How does a small helical protein grip a surface made mostly of loops? This site on a bacterial ChrR-like cupin domain-containing protein mixes hydrophobic side chains with glycines, exposed backbone and charges of both signs. A binder has to cover the greasy parts while finding partners for the polar groups it buries.

The target sequence: MNLTDGYVAAAVENAPVKELFPGIRLRSLWTGDNGAKAHVLEMDPGTSWEGLDVHEPGPEEVFVVSGTFNDGARDYPAGTFIHAPAGSSHIPQTTTGCTLFVFYPEG

The starting design, a 67-residue minibinder: GRPLTPAERERAADNFWRELREVFLEAKAAGDSEAKLENLRRNMRVLIADYPDAEFAREAREFLRQN

In silico complex, binder last:
């Protein structure tokens, strides 16, 4: 078996995109057979979620790829990993703009 | 994966309120910018607007009145 058999590769620039709010885009990289999802979230400078964001029902794993992400309370610079327990509330926002990798192990 | 119940959502919002309050007090003690404090106040107001009748919302309104 080739070591790359079963690999899925998705370039962000070619990924399907959905605008969640003005200046905030979700790019879908991969959906696993078990329902797991891998995304990139792109937030333009000065943007914010419109209201509370609560991820249901599973946790989300976030890595700040670039810029500074704010969850409504704390700043997280590039290179930060964030585990958000299921049901956590936050208000995603950014002054600088940011790009996040987001993984939903339970969808 | 099931949707959260209204009670579970309110508990999550209460947890976020506690984080906002903690971060606000830390920032104030550290002498952080007024812009940062005002952004935290704004986020508290968003939370209150979504849960106006929650017990934590009463606490949050009083906190904002004093800070």
């Amino acid at each position: 078996m080739n070591l790359t058999d079963g690999y899925v590769a998705a370039a962000v620039e070619n990924a399907p995109v959905k605008e969640l709010f003005p200046g905030i885009r979700l790019r879908s990289l991969w959906t696993g057979d078990n329902g797991a999802k891998a995304h990139v979230l792109e937030m333009d400078p000065g943007t914010s979620w419109e209201g509370l964001d609560v991820h249901e029902p599973g946790p989300e794993e976030v890595f700040v790829v670039s810029g500074t992400f704010n969850d409504g309370a704390r700043d997280y610079p590039a290179g930060t990993f964030i585990h958000a327990p299921a049901g956590s509330s936050h208000i995603p926002q950014t002054t600088t703009g940011c790009t996040l990798f987001v993984f939903y192990p339970e969808g | 994966g099931r949707p959260l119940t209204p009670a579970e959502r309110e508990r999550a919002a209460d947890n976020f309120w506690r984080e906002l309050r903690e971060v606000f007090l830390e920032a104030k003690a550290a002498g952080d910018s007024e812009a940062k404090l005002e952004n935290l106040r704004r986020n508290m107001r968003v939370l209150i607007a979504d849960y106006p009748d929650a017990e934590f919302a009463r606490e949050a309104r009083e906190f904002l009145r004093q800070n």

All structures and binding outcomes here were computed, not measured. In each round, substitutions were made in the binder's best sequence so far, the parent sequence.

Round 1 tested Phe16Trp, and scoring suggested far poorer binding. In the binder's first helix, Phe16 had nestled among the target's Leu52, Gly72, Ser89, His90 and Ile91. The tryptophan variant could not be placed reliably on the target, perhaps because its larger ring system overfilled that space.

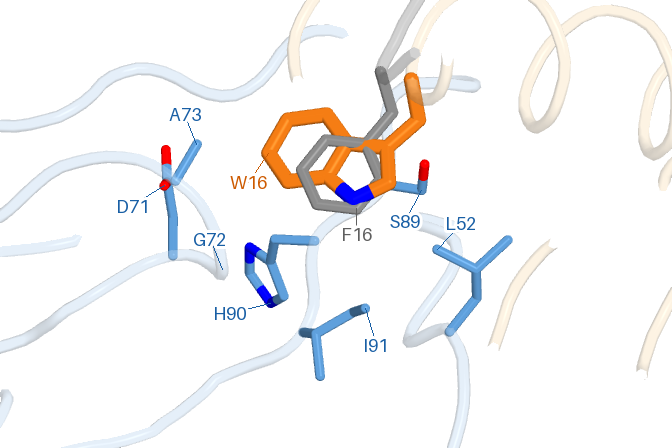
Phe16Trp near target Leu52, Gly72, Ser89, His90 and Ile91, with the old side chain gray, the new one orange and target residues blue. In every panel, a dashed line is a polar contact in that particular model; the discussion ignores those that don't recur across predictions.

Round 2 combined Gly1Asp, Arg9Tyr and Asp50Glu, and the predicted effect was weaker binding. Binder position 9, in the first helix, traded a salt bridge with target Glu56 for contact with target Val54. Position 50 still lay against target Leu52, and position 1 stayed peripheral. The lost charge pair may have mattered, but it was not tested alone.

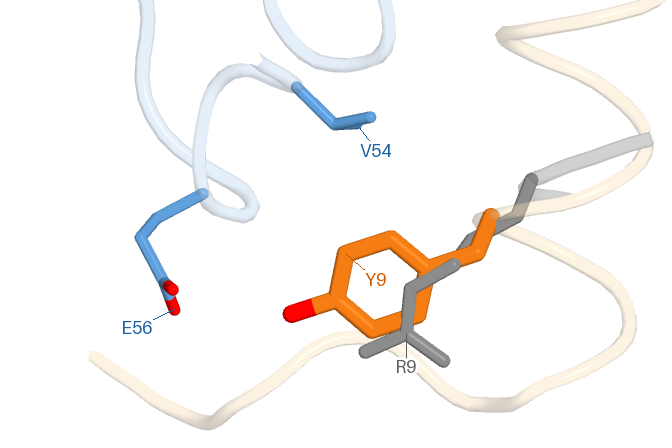
Arg9Tyr beside target Val54 and Glu56.

In round 3, the thing to know about Glu19Asp, Val23Thr and Asn39Met was that they sharply weakened the predicted interaction, leaving no dependable arrangement. The binder's Glu19 had paired with target Arg74, its Val23 had covered target Ala73 and Arg74, and its Asn39 had hydrogen-bonded to target Gln93. Shortening the acid, making the valine polar or removing the amide could each have contributed.

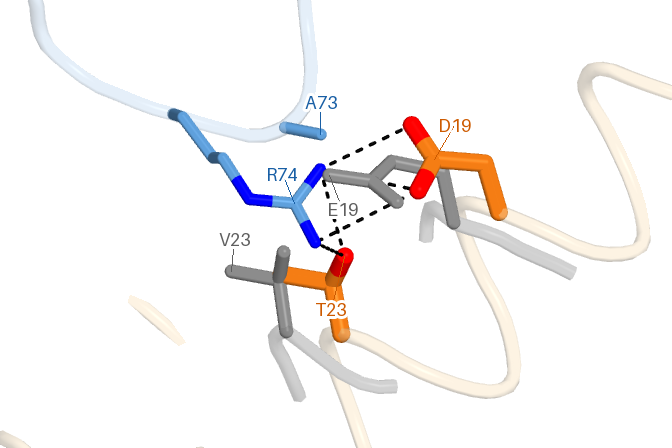
Val23Thr and Glu19Asp near target Ala73 and Arg74.

Round 4 brought Leu4Pro, Glu19Arg and Arg42Lys, which were predicted to enhance affinity over the parent sequence. Binder position 19 gave up its salt bridge with target Arg74 for one with target Asp71, plus a hydrogen bond to target Tyr76. Those partners may have offset having two arginines close together. In the binder's opening loop, Pro4 rested on target Val54 and Glu56, without leucine's backbone hydrogen bond, while Lys42 remained marginal. Binder Arg9 also lost its bridge to Glu56, so that pairing was evidently dispensable. No single substitution could be credited, and all three were carried forward.

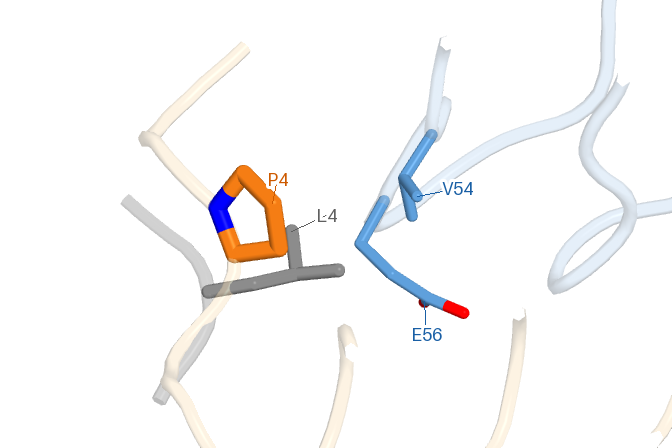
Leu4Pro beside target Val54 and Glu56.

With Ala60Ile in round 5, the modelled complex held about as well as before. Neither side chain at this position in the binder's third helix made lasting contact with the target, and the parent sequence was kept.

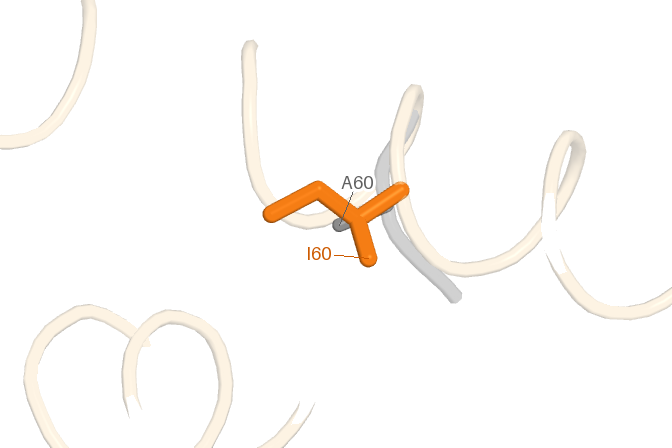
Ala60Ile, with no target residue near enough to be drawn.

Scoring Asn43Asp in round 6 suggested much poorer binding, with no trustworthy placement. From the binder's second helix, Asn43 had hydrogen-bonded to the target's Gly72 backbone and Gln93 while lying against its Ile91. Aspartate is nearly the same shape, but its side chain cannot donate a hydrogen bond. Losing that donor while burying a charge was the likely problem.

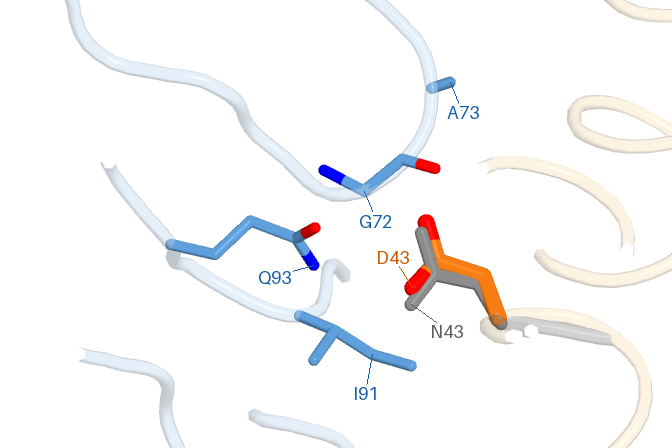
Asn43Asp near target Gly72, Ala73, Ile91 and Gln93.

For Arg9Val, Ala12Trp and Tyr51Leu in round 7, predicted engagement was comparable to that of the parent sequence, which stayed in place. In the first helix, binder Trp12 reached target Pro57 and Gly87 but gave up alanine's contact with target Val54. Binder Val9 touched Val54 as arginine had, and Leu51 lost tyrosine's faint contact with target Leu52. New hydrogen bonds to the target backbone appeared elsewhere, so gains and losses may have cancelled.

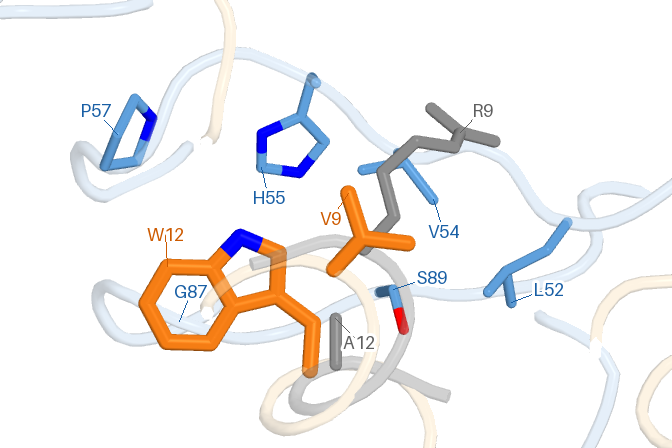
Ala12Trp and Arg9Val near target Val54, Pro57, Gly87 and Ser89.

Round 8 introduced Arg2Lys, Ala12Val and Val46Leu, which weakened the predicted interaction. Binder Val12 kept the contact with target Val54 and also leaned on target Gly87 and Ser89, though alanine's backbone hydrogen bond to Ser89 was no longer seen. Binder position 46 still met target Ile91, and position 2 only grazed the surface. These small shifts gave no clear explanation.

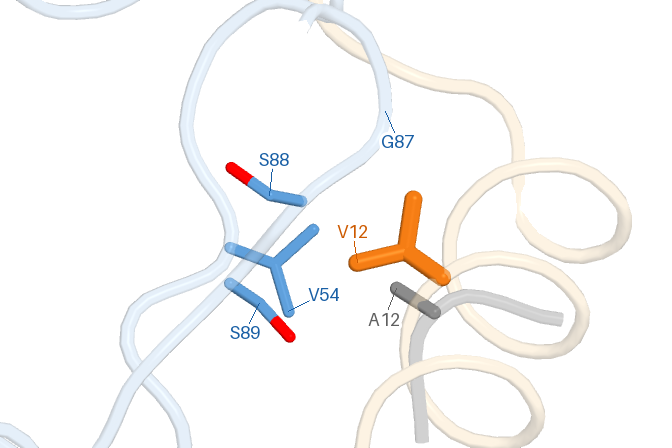
Ala12Val beside target Val54, Gly87 and Ser89.

In round 9, Phe16Thr, Arg19Asp and Lys42Gln were predicted to cut affinity steeply, and the complex had no convincing geometry. Threonine offered little to fill the space of the binder's phenyl ring, and aspartate put a negative charge where arginine had paired with target Asp71. Either seemed a likelier cause than the change at binder Lys42, which had only skimmed target Gln93.

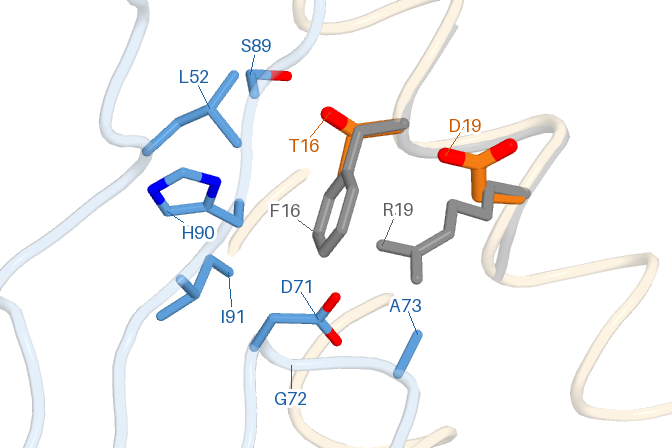
Phe16Thr and Arg19Asp near target Leu52, Asp71, His90 and Ile91.

After Leu40Gln in round 10, the computed complex was about as strong as before. In the binder's second helix, leucine had rested against target Ala73, whereas glutamine hydrogen-bonded to that residue's backbone. One kind of contact apparently stood in for the other, and the parent sequence kept its leucine.

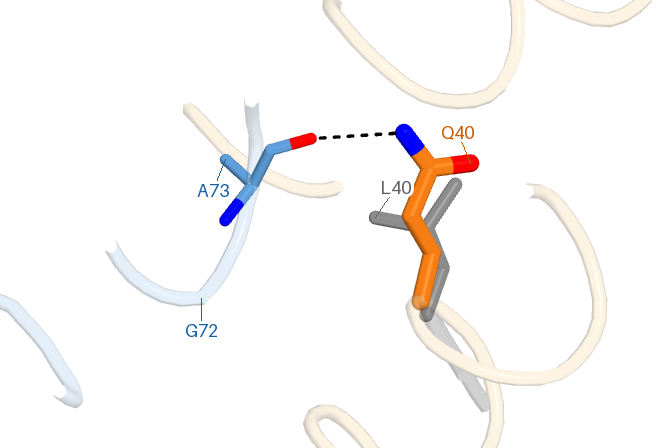
Leu40Gln beside target Gly72 and Ala73.

Round 11 tried Leu20Trp, and scoring pointed to far poorer binding. Binder Leu20, a helical turn beyond Phe16, had also touched target Ala73. With tryptophan the binder found no credible position, suggesting too little room for a large, rigid ring against this loop.

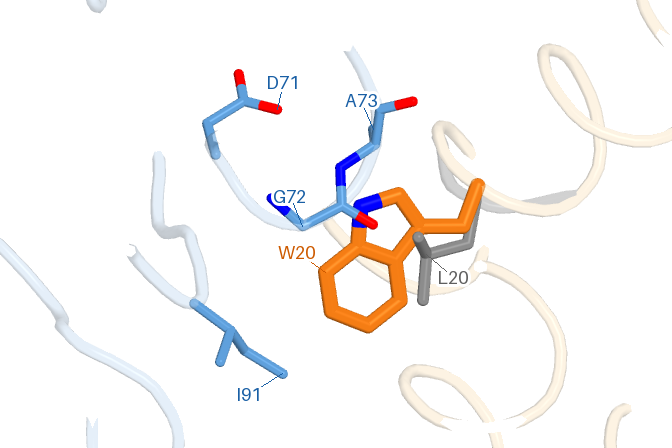
Leu20Trp near target Asp71, Gly72, Ala73 and Ile91.

The predicted effect of Arg9Trp, Phe16Pro and Glu26Met in round 12 was a large drop in engagement, with the binder's placement unresolved. Proline removed the phenyl ring and probably disturbed the first helix, since it has no backbone NH. Methionine could not reproduce binder Glu26's salt bridge with target Arg74, and tryptophan added bulk near target Val54. Their separate costs remained unknown.

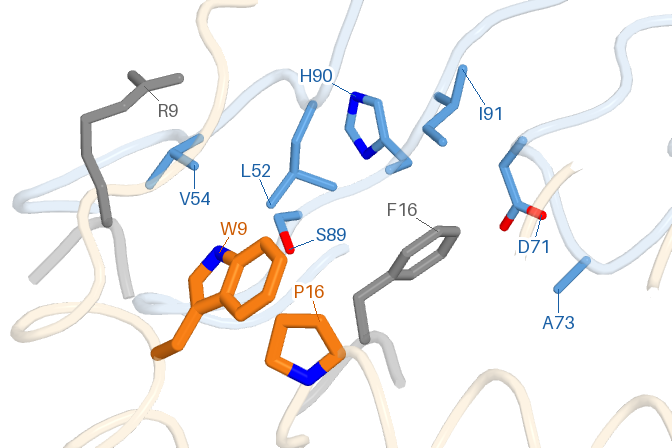
Phe16Pro and Arg9Trp near target Leu52, Val54, His90 and Ile91.

In round 13, Ala12Tyr strengthened the predicted interaction. Binder Tyr12 kept alanine's contact with target Val54 and its backbone hydrogen bond to target Ser89, while extending across target Pro57 and Gly87. Proline and glycine offer good resting surfaces for a flat ring. The binder's Asn15 and Asp50 also gained hydrogen bonds to the backbones of target Gly87 and Leu52, respectively. Tryptophan had made similar contacts in round 7 but missed Val54, so tyrosine may have fitted better, although that variant carried other changes. Tyr12 joined the parent sequence.

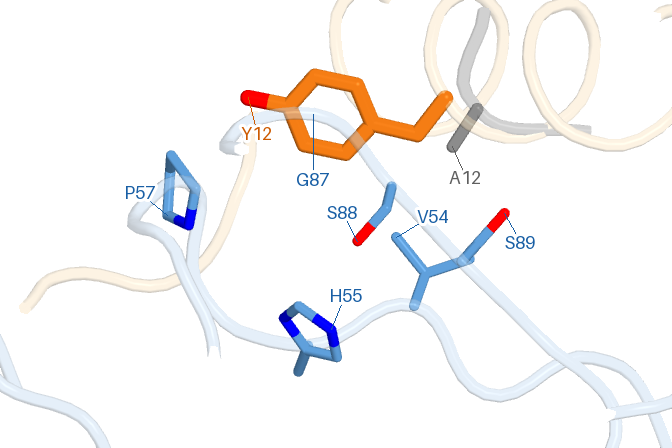
Ala12Tyr beside target Val54, Pro57, Gly87 and Ser89.

Round 14 tested Phe16His, which was predicted to bind far more weakly than the parent sequence and gave no reliable complex. Histidine is aromatic, but smaller and more polar than phenylalanine, and probably a poor match for the target's Leu52 and Ile91. Having a ring was evidently not enough.

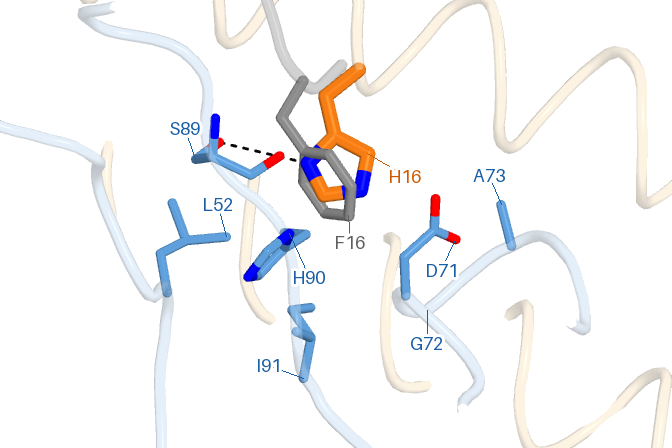
Phe16His near target Leu52, Gly72, Ser89, His90 and Ile91.

Owing to Gly1Ile, Phe16Leu and Arg19Asp, the modelled complex weakened greatly in round 15. Of phenylalanine's target neighbors, binder Leu16 kept only Ser89. Binder Asp19 paired with target Arg74 in place of Asp71 and Tyr76, and binder Ile1 reached target Glu106. The unchanged Tyr12 also lost its hold on the target's Val54, Pro57 and Ser89, suggesting that the whole helix had shifted.

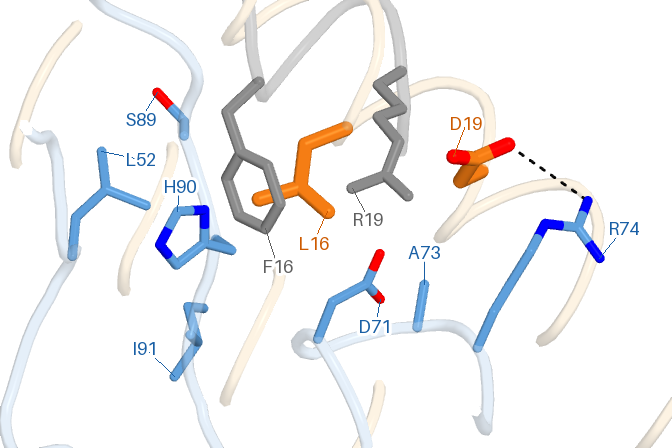
Phe16Leu and Arg19Asp near target Leu52, Asp71, Arg74 and Ser89.

Scoring Pro4Leu, Tyr12Ala and Phe16Leu in round 16 suggested poorer binding. Binder position 4 moved from target His55 to Val54 and Glu56, and Ala12 retained just the backbone hydrogen bond to target Ser89. Binder Leu16 touched target His90 and Ile91 but missed Leu52, Gly72 and Ser89. Removing both rings plausibly left too much surface uncovered.

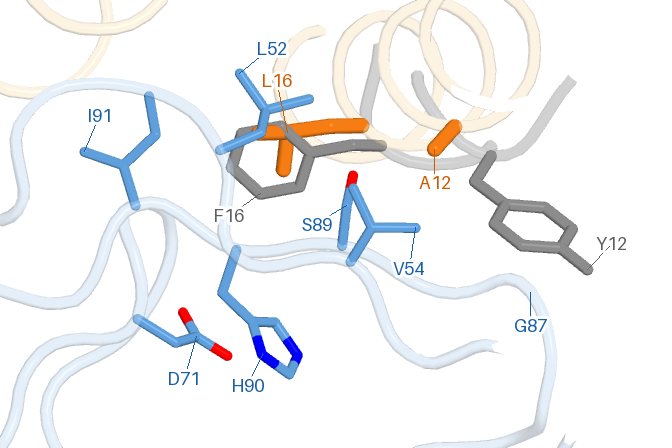
Phe16Leu and Tyr12Ala near target Val54, Gly87, His90 and Ile91.

The best design overall came from round 13 and carried Leu4Pro, Ala12Tyr, Glu19Arg and Arg42Lys. Its interface was modelled with confidence, and it was predicted to bind far better than the starting design.

The final sequence: GRPPTPAERERYADNFWRRLREVFLEAKAAGDSEAKLENLRKNMRVLIADYPDAEFAREAREFLRQN

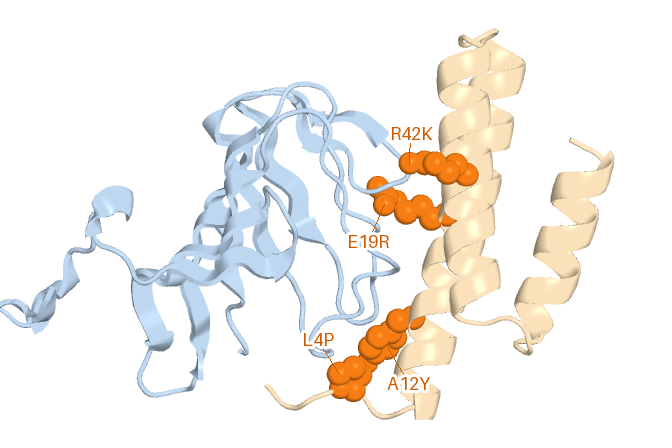
The whole final complex, with the target pale blue, the binder pale orange and side chains that differ from the start as orange spheres.

The predictions favored a binder built around Phe16, whose nonpolar ring seemed sized for the space beside target Leu52 and Ile91. Every variant that replaced it fared worse, including tryptophan and histidine on their own. They also favored tyrosine at binder position 12, spanning target Val54, Pro57 and Gly87, a modest aliphatic side chain at position 20 against target Ala73, and a neutral amide at position 43 for target Gly72 and Gln93.

Around that core, the best model paired binder Arg19 with target Asp71 and Tyr76, Glu26 with target Arg74, and Asn39 with target Gln93, though none was tested alone. Binder positions 40 and 60 tolerated the changes tried. The predictions argued against replacing Phe16, putting a bulky ring at position 20 or an acid at position 43, and, less certainly, using aspartate at position 19.